# Mutating a nanobody against a protein-glutamate methylesterase

Target, an Acidobacteriota protein-glutamate methylesterase (possibly one domain of it): MAVREAQHNDSVEPGVINIAPAGQQMTVSRSTALKTTIRLSNHPPNMLHVPSVDVLMLSVAEAFRSSAMGIILTGMGSDGALGMKAILDAGGITVGQDAASCTVYGMPRTCAERGILQRVVPLERIPEQVLIATCYRRRA

Starting binder, a 115-residue nanobody: EVQLVESGGGLVQAGESLRLSCAASGSISGFLYYGWYRQPPGKQREGVAAIYRDILITYAESVKGRFAISKANAKNTVYLQMNSLRPEDTAVYYCKVEDKYDEYWGQGTQVTVSS

Predicted complex (target, then binder):
């Protein structure tokens, strides 16, 4: 998997991890059935978190629908709860980090308490959840 | 193309309420953003309240608990309920909506809150 800091108008590609730059919101926008692009902006105004997990996940739920997977990891506050709900409602998969493996059990706890996580696993089991969800096979 | 017309502004005393309306000339259902901005005298325009992707609702810290944004898609209208008004809420209030590609602004409505 390639890892990069996202730039405005990058295409979302298989096998690439895009990291939201500090100080900007990152969203995805589907322009065609075959093309989804990354958008960076300071919109909407008055957000506590920039980047916000909710802002990203809401766009993913819209662009990818039932093909989306949301994973919420250790963190403070409740950012991500609305976005995870949107992914769940769109037919996507929702996963949260368990309390025992969190440095700060804030964001995953909020999601868990709202009943919107389909799976709750330790941090070390998160990569396995991604492989299962994508039907990935490492060897013949 | 969408045209927006704000109404409901005026002169009120501190502690009173106003409800602003923003009527759109066409359908705004399914838009990404519905919001209110304001421009106080001698200051830059600032965001006040927004509905983002029909799910995320945000407010400026100075208006939380006093203002409430809503919309009625069947009426193509966005609302701002403003309670417990203060003199510092005096501004021209602007409605803004965005679809996927374009943003649309109203012409503004004056709200003046006397002490």

Numbering runs sequentially along each chain, without an antibody scheme. All complexes were modelled, and the binding outcomes are predictions drawn from them, not measurements.

The site combined helical target residues (V55, L58, S59, E62, L82, A86), a loop from H43 to M47, and a largely strand region including T27, S29, R30 and R39. The binder's CDR2 residues Y52, R53, I55 and L56 covered the helical patch. Its Y33, G47 and E98 met the loop, and K100 reached target R30. This binder was the first working design, the reference for comparing mutants.

## 1. R53G+T58V

R53G+T58V made the modelled interaction much weaker, and no reliable pose emerged. Binder R53 had lain against target L58 and S59 and formed a salt bridge with E62, while T58 only grazed the loop. Glycine could replace none of arginine's contacts, although the two mutations were not tested separately.

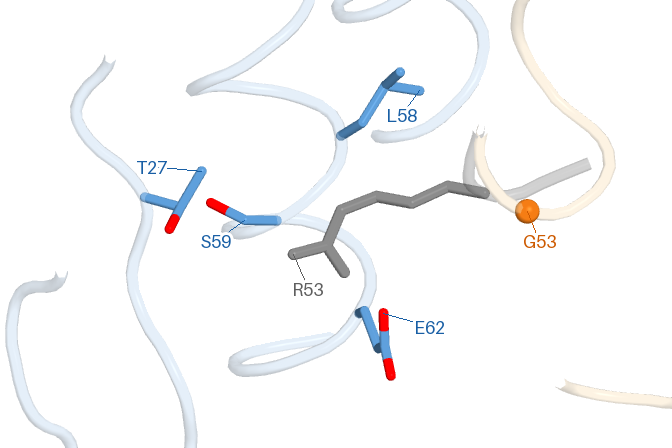
R53G laid onto the earlier pose near target T27, L58, S59 and E62, with the old side chain gray, the new one orange and target residues blue. These views use one predicted model apiece and draw its polar contacts as dashes; some don't hold up in repeat predictions, and the text doesn't count them.

## 2. R53L

With R53L, the modelled interaction weakened. Leucine kept the contact with target L58 but lost S59 and the E62 salt bridge. New contacts from binder Y33 to P44 and Y52 to L58 apparently did not make up for the charge pair.

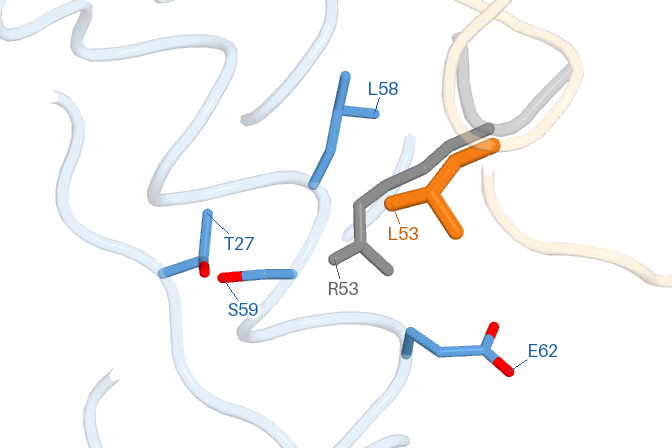
R53L beside target T27, L58, S59 and E62.

## 3. L32F+Y33I

L32F+Y33I strengthened the modelled interaction and became the working design. In CDR1, F32 rested against target E62, which leucine had hardly reached, and I33 kept H43 but released P45. Binder Y37 and A50 now met P45, and Y52 gained a hydrogen bond to the V55 backbone, though L56 lost target L58.

The smaller residue at 33 may have let the loop settle against the nanobody, but neither mutation could be credited alone.

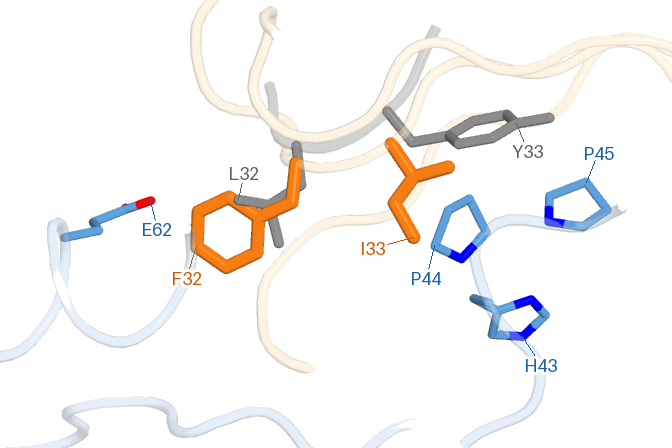
L32F and Y33I with target H43, P44, P45 and E62.

## 4. I55P+T58A

The I55P+T58A mutant had a far weaker modelled interaction and no dependable pose. Binder I55 had contacted target L58 and L82. In the working design, T58 hydrogen-bonded to the P45 backbone and touched N46 and M47. Alanine lacks that hydroxyl and proline could distort CDR2, so either might have been responsible.

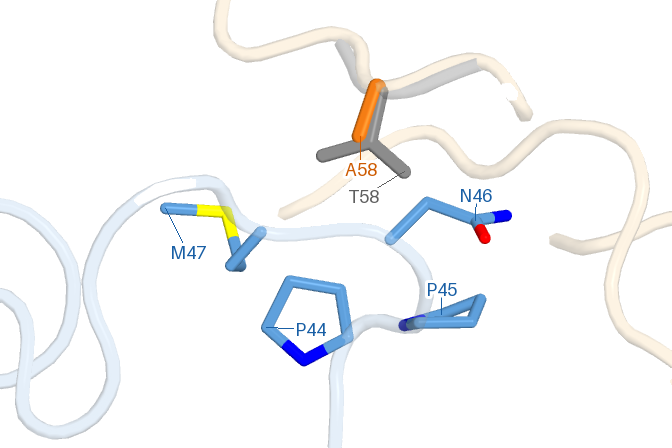
T58A laid onto the earlier pose beside target P44, P45, N46 and M47.

## 5. L56V+Y59W

After L56V+Y59W, the modelled interaction was weaker. The shorter V56 gave up target M47 and only brushed L82, while W59 stayed as marginal to N46 as tyrosine had been. The pose shifted: binder F31 gained T27, L58 and S59, but the F32–E62, A50–P45 and Y52–P44 contacts disappeared.

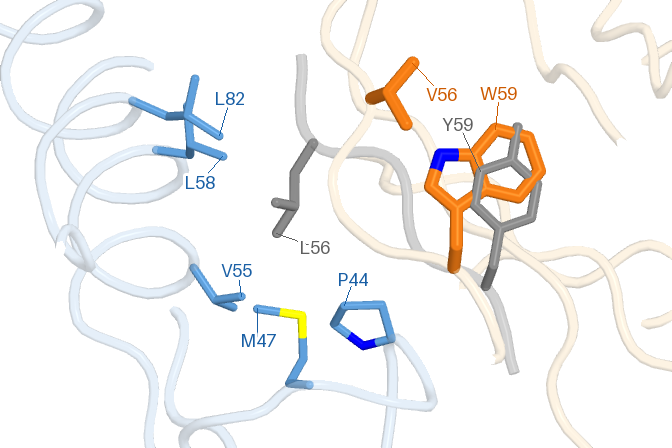
L56V and Y59W, with target P44, M47, V55, L58 and L82.

## 6. L56A

L56A weakened the modelled interaction sharply, leaving the pose uncertain. Together with the valine mutant, this suggested that position 56 needed leucine's nonpolar reach to meet target M47.

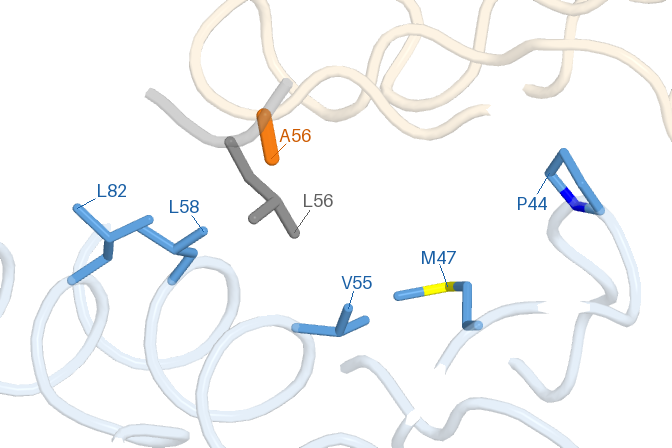
L56A among target P44, M47, V55, L58 and L82.

## 7. K100A

The modelled interaction grew stronger with K100A, which joined L32F+Y33I in the working design. In CDR3, lysine had hydrogen-bonded to the target R30 backbone, whereas A100 bonded through its own backbone to R39. Removing a flexible, positive side chain near target arginines may have eased the approach. The gain came even though binder F32 lost its contact with E62.

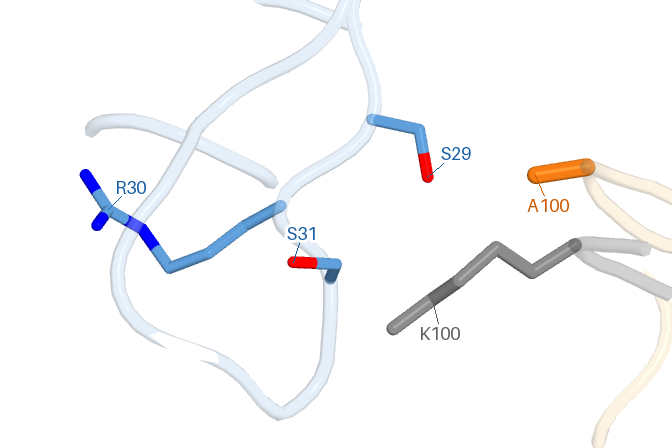
K100A near target S29, R30 and S31.

## 8. Y59K

Y59K left the modelled interaction about the same and was not kept. Both side chains only skimmed target N46, consistent with a peripheral position. Binder T58 gained a contact with P44, while G47 lost its backbone hydrogen bond to N46.

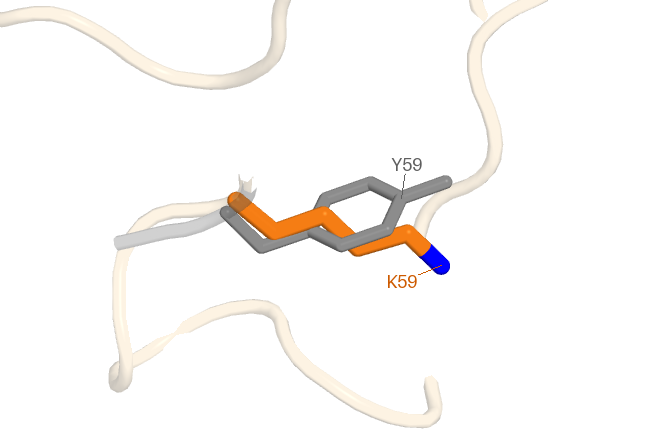
Y59K, with no target residue close enough to draw.

## 9. Y52D+E98D

A much weaker modelled interaction followed Y52D+E98D, with no credible pose. Binder Y52 had spanned target P44, V55 and L58, and E98 had hydrogen-bonded to H43. Aspartate at 52 would put a charge on a nonpolar patch, and at 98 it might fall short of the histidine. Their separate effects were unresolved.

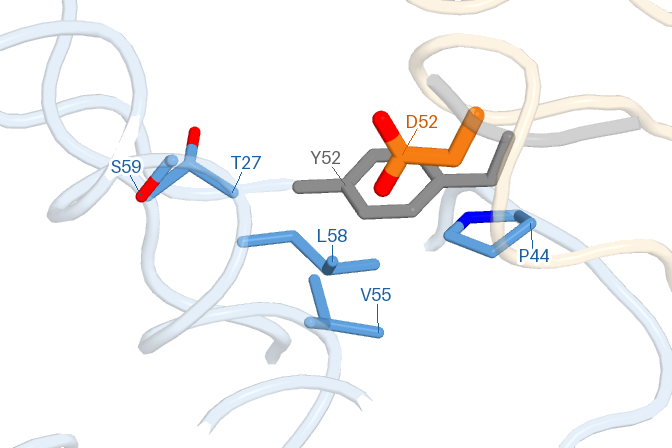
Y52D with target T27, P44, V55, L58 and S59.

## 10. E98Q+Y101T

E98Q+Y101T gave a weaker modelled interaction. Q98 still touched target H43 but no longer hydrogen-bonded to it. Binder Y101 had rested against R39, a favorable pairing of aromatic ring and arginine, whereas threonine found no stable partner. Either loss could have contributed.

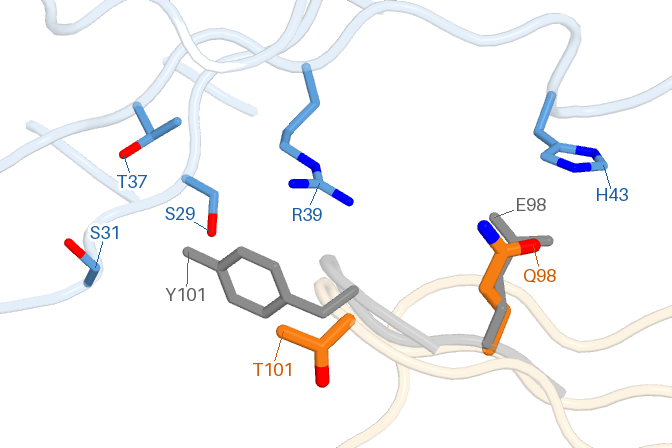
E98Q and Y101T with target S29, S31, T37, R39 and H43.

## 11. R53I

Under R53I, the modelled interaction became much weaker. Isoleucine retained target L58 but lost S59 and the E62 salt bridge, suggesting that nonpolar contact did only part of arginine's job.

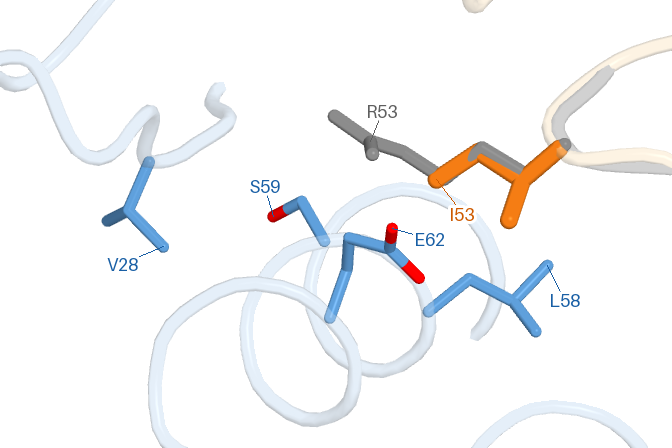
R53I beside target V28, L58, S59 and E62.

## 12. R53A

R53A greatly weakened the modelled interaction, and the binder could not be placed reliably. A methyl group offered neither the length to lie along target L58 and S59 nor a charge for E62.

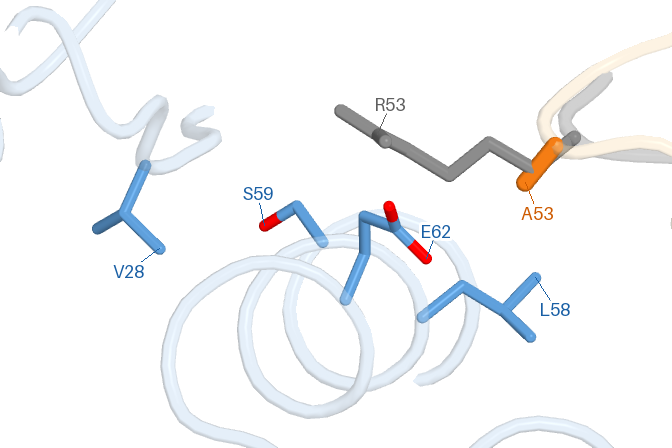
R53A near target V28, L58, S59 and E62.

## 13. I33W

The modelled interaction was far weaker with I33W. Tryptophan kept target H43 and added P45, but binder Y37 lost its own contact with P45. As with the original tyrosine, a large ring here may have held the loop away from the framework.

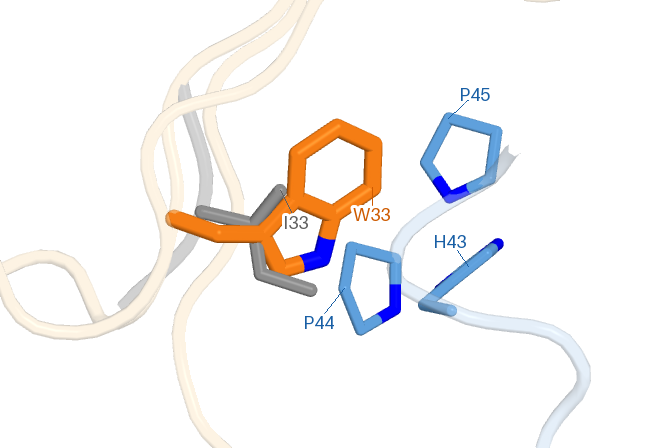
I33W against target H43, P44 and P45.

## 14. I55L

I55L led to a weaker modelled interaction. Leucine still met target L58 but lost L82, and the hydrogen bond from binder E98 to H43 also disappeared. Since the two side chains are isomers, branching probably mattered more than size.

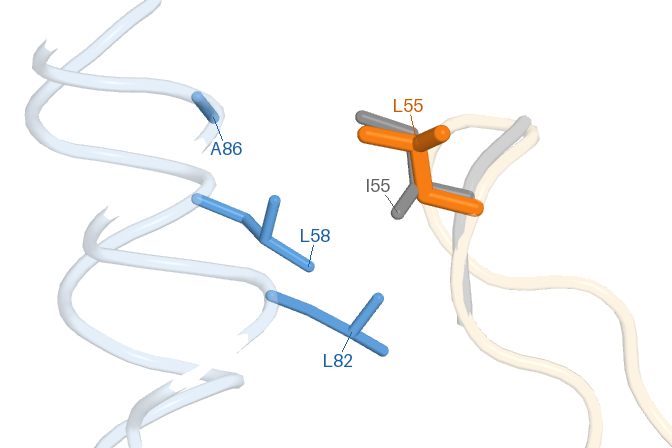
I55L with target L58, L82 and A86.

## 15. Y59F

The modelled interaction was essentially unchanged by Y59F, so tyrosine stayed. Phenylalanine remained at the fringe of target N46. As with lysine, binder G47 lost its hydrogen bond to N46 at no evident cost.

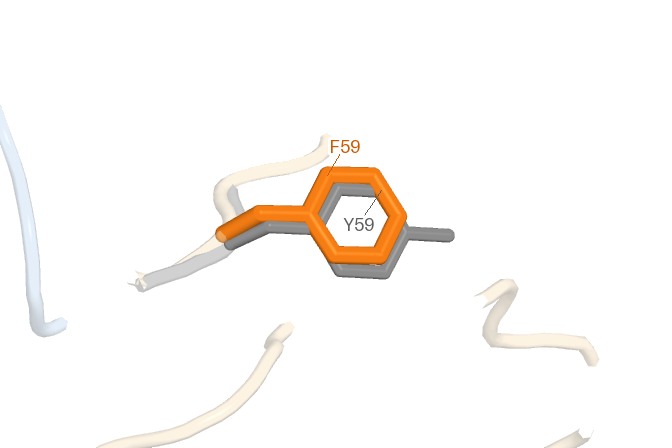
Y59F, with no target residue near enough to be shown.

## 16. Y52L

Y52L made the modelled interaction far weaker and yielded no trustworthy pose. Leucine preserved nonpolar character but lacked the broad ring and hydroxyl. Tyrosine's coverage of target P44, V55 and L58, plus its bond to the V55 backbone, probably required more than hydrophobicity.

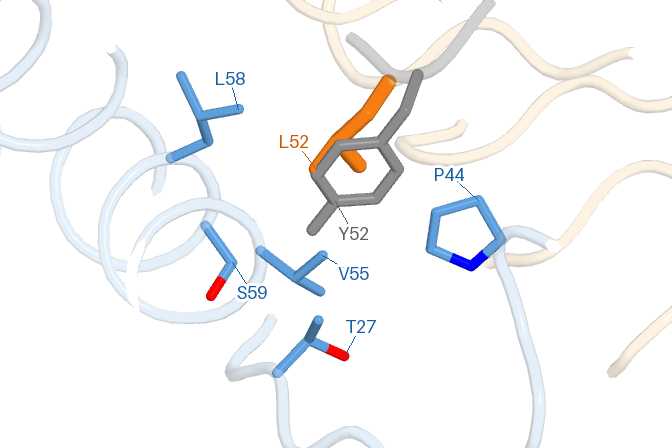
Y52L among target T27, P44, V55, L58 and S59.

## 17. R53L

Repeated on the current working design, R53L left the modelled interaction much weaker. Leucine again kept only target L58. Binder T58 gained P44, but Y101 lost R39, hinting that the disturbance extended to CDR3.

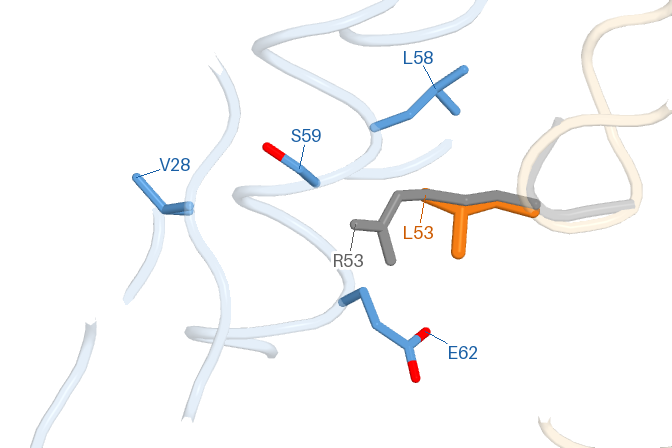
R53L next to target V28, L58, S59 and E62.

## 18. R53L+A100Y

R53L+A100Y produced a much weaker modelled interaction. L53 touched both target L58 and S59 but could not form the salt bridge. Y100 met S29 in place of the backbone bond to R39, binder Y101 lost R39, and L56 regained target L58. R53L alone had already caused a large loss, so tyrosine's own effect was unclear.

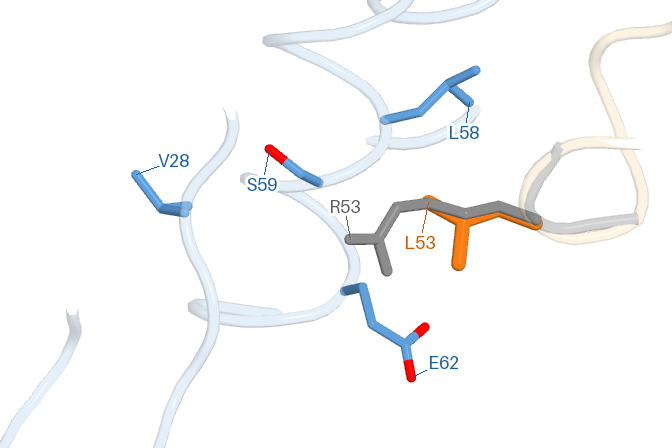
R53L from the double mutant, with target V28, L58, S59 and E62.

## The final design

The best design carried L32F+Y33I+K100A. Its modelled interaction was stronger than the starting binder's, and its interface was predicted with moderate confidence.

Final sequence: EVQLVESGGGLVQAGESLRLSCAASGSISGFFIYGWYRQPPGKQREGVAAIYRDILITYAESVKGRFAISKANAKNTVYLQMNSLRPEDTAVYYCKVEDAYDEYWGQGTQVTVSS

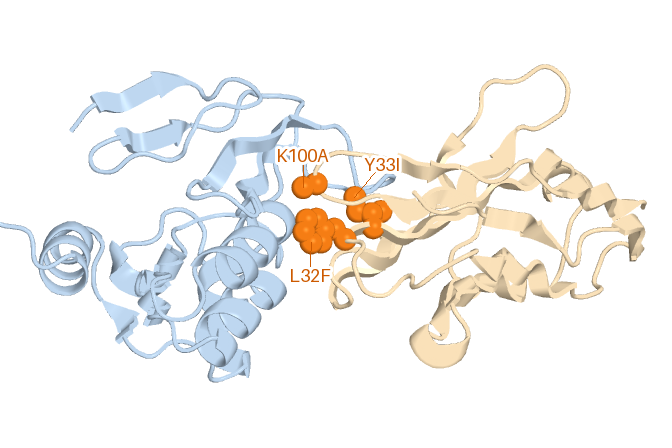
The final complex, with the target pale blue, the binder pale orange and side chains that differ from the start as orange spheres.

## What this target wants

The predictions favored a precisely fitted CDR2 over the target's helical patch. That meant tyrosine at binder position 52 for P44, V55 and L58, and arginine at 53 for the E62 salt bridge. It also meant isoleucine at 55 for L58 and L82, and leucine at 56 for M47 and L82.

At the target loop, they favored isoleucine over tryptophan at binder position 33, leaving room for Y37 and A50 to meet P45. F32 arrived with I33 but made no clear final contact. Near target R39, alanine was preferred to lysine at 100. Binder T58, E98 and Y101 supplied contacts to the P45 backbone, H43 and R39 respectively, and seemed worth keeping, though each was only changed in a double mutant. Position 59 tolerated lysine and phenylalanine.

The predictions argued against removing the charge at 53, losing the ring at 52, shortening 56, changing the branching at 55 or crowding the loop at 33.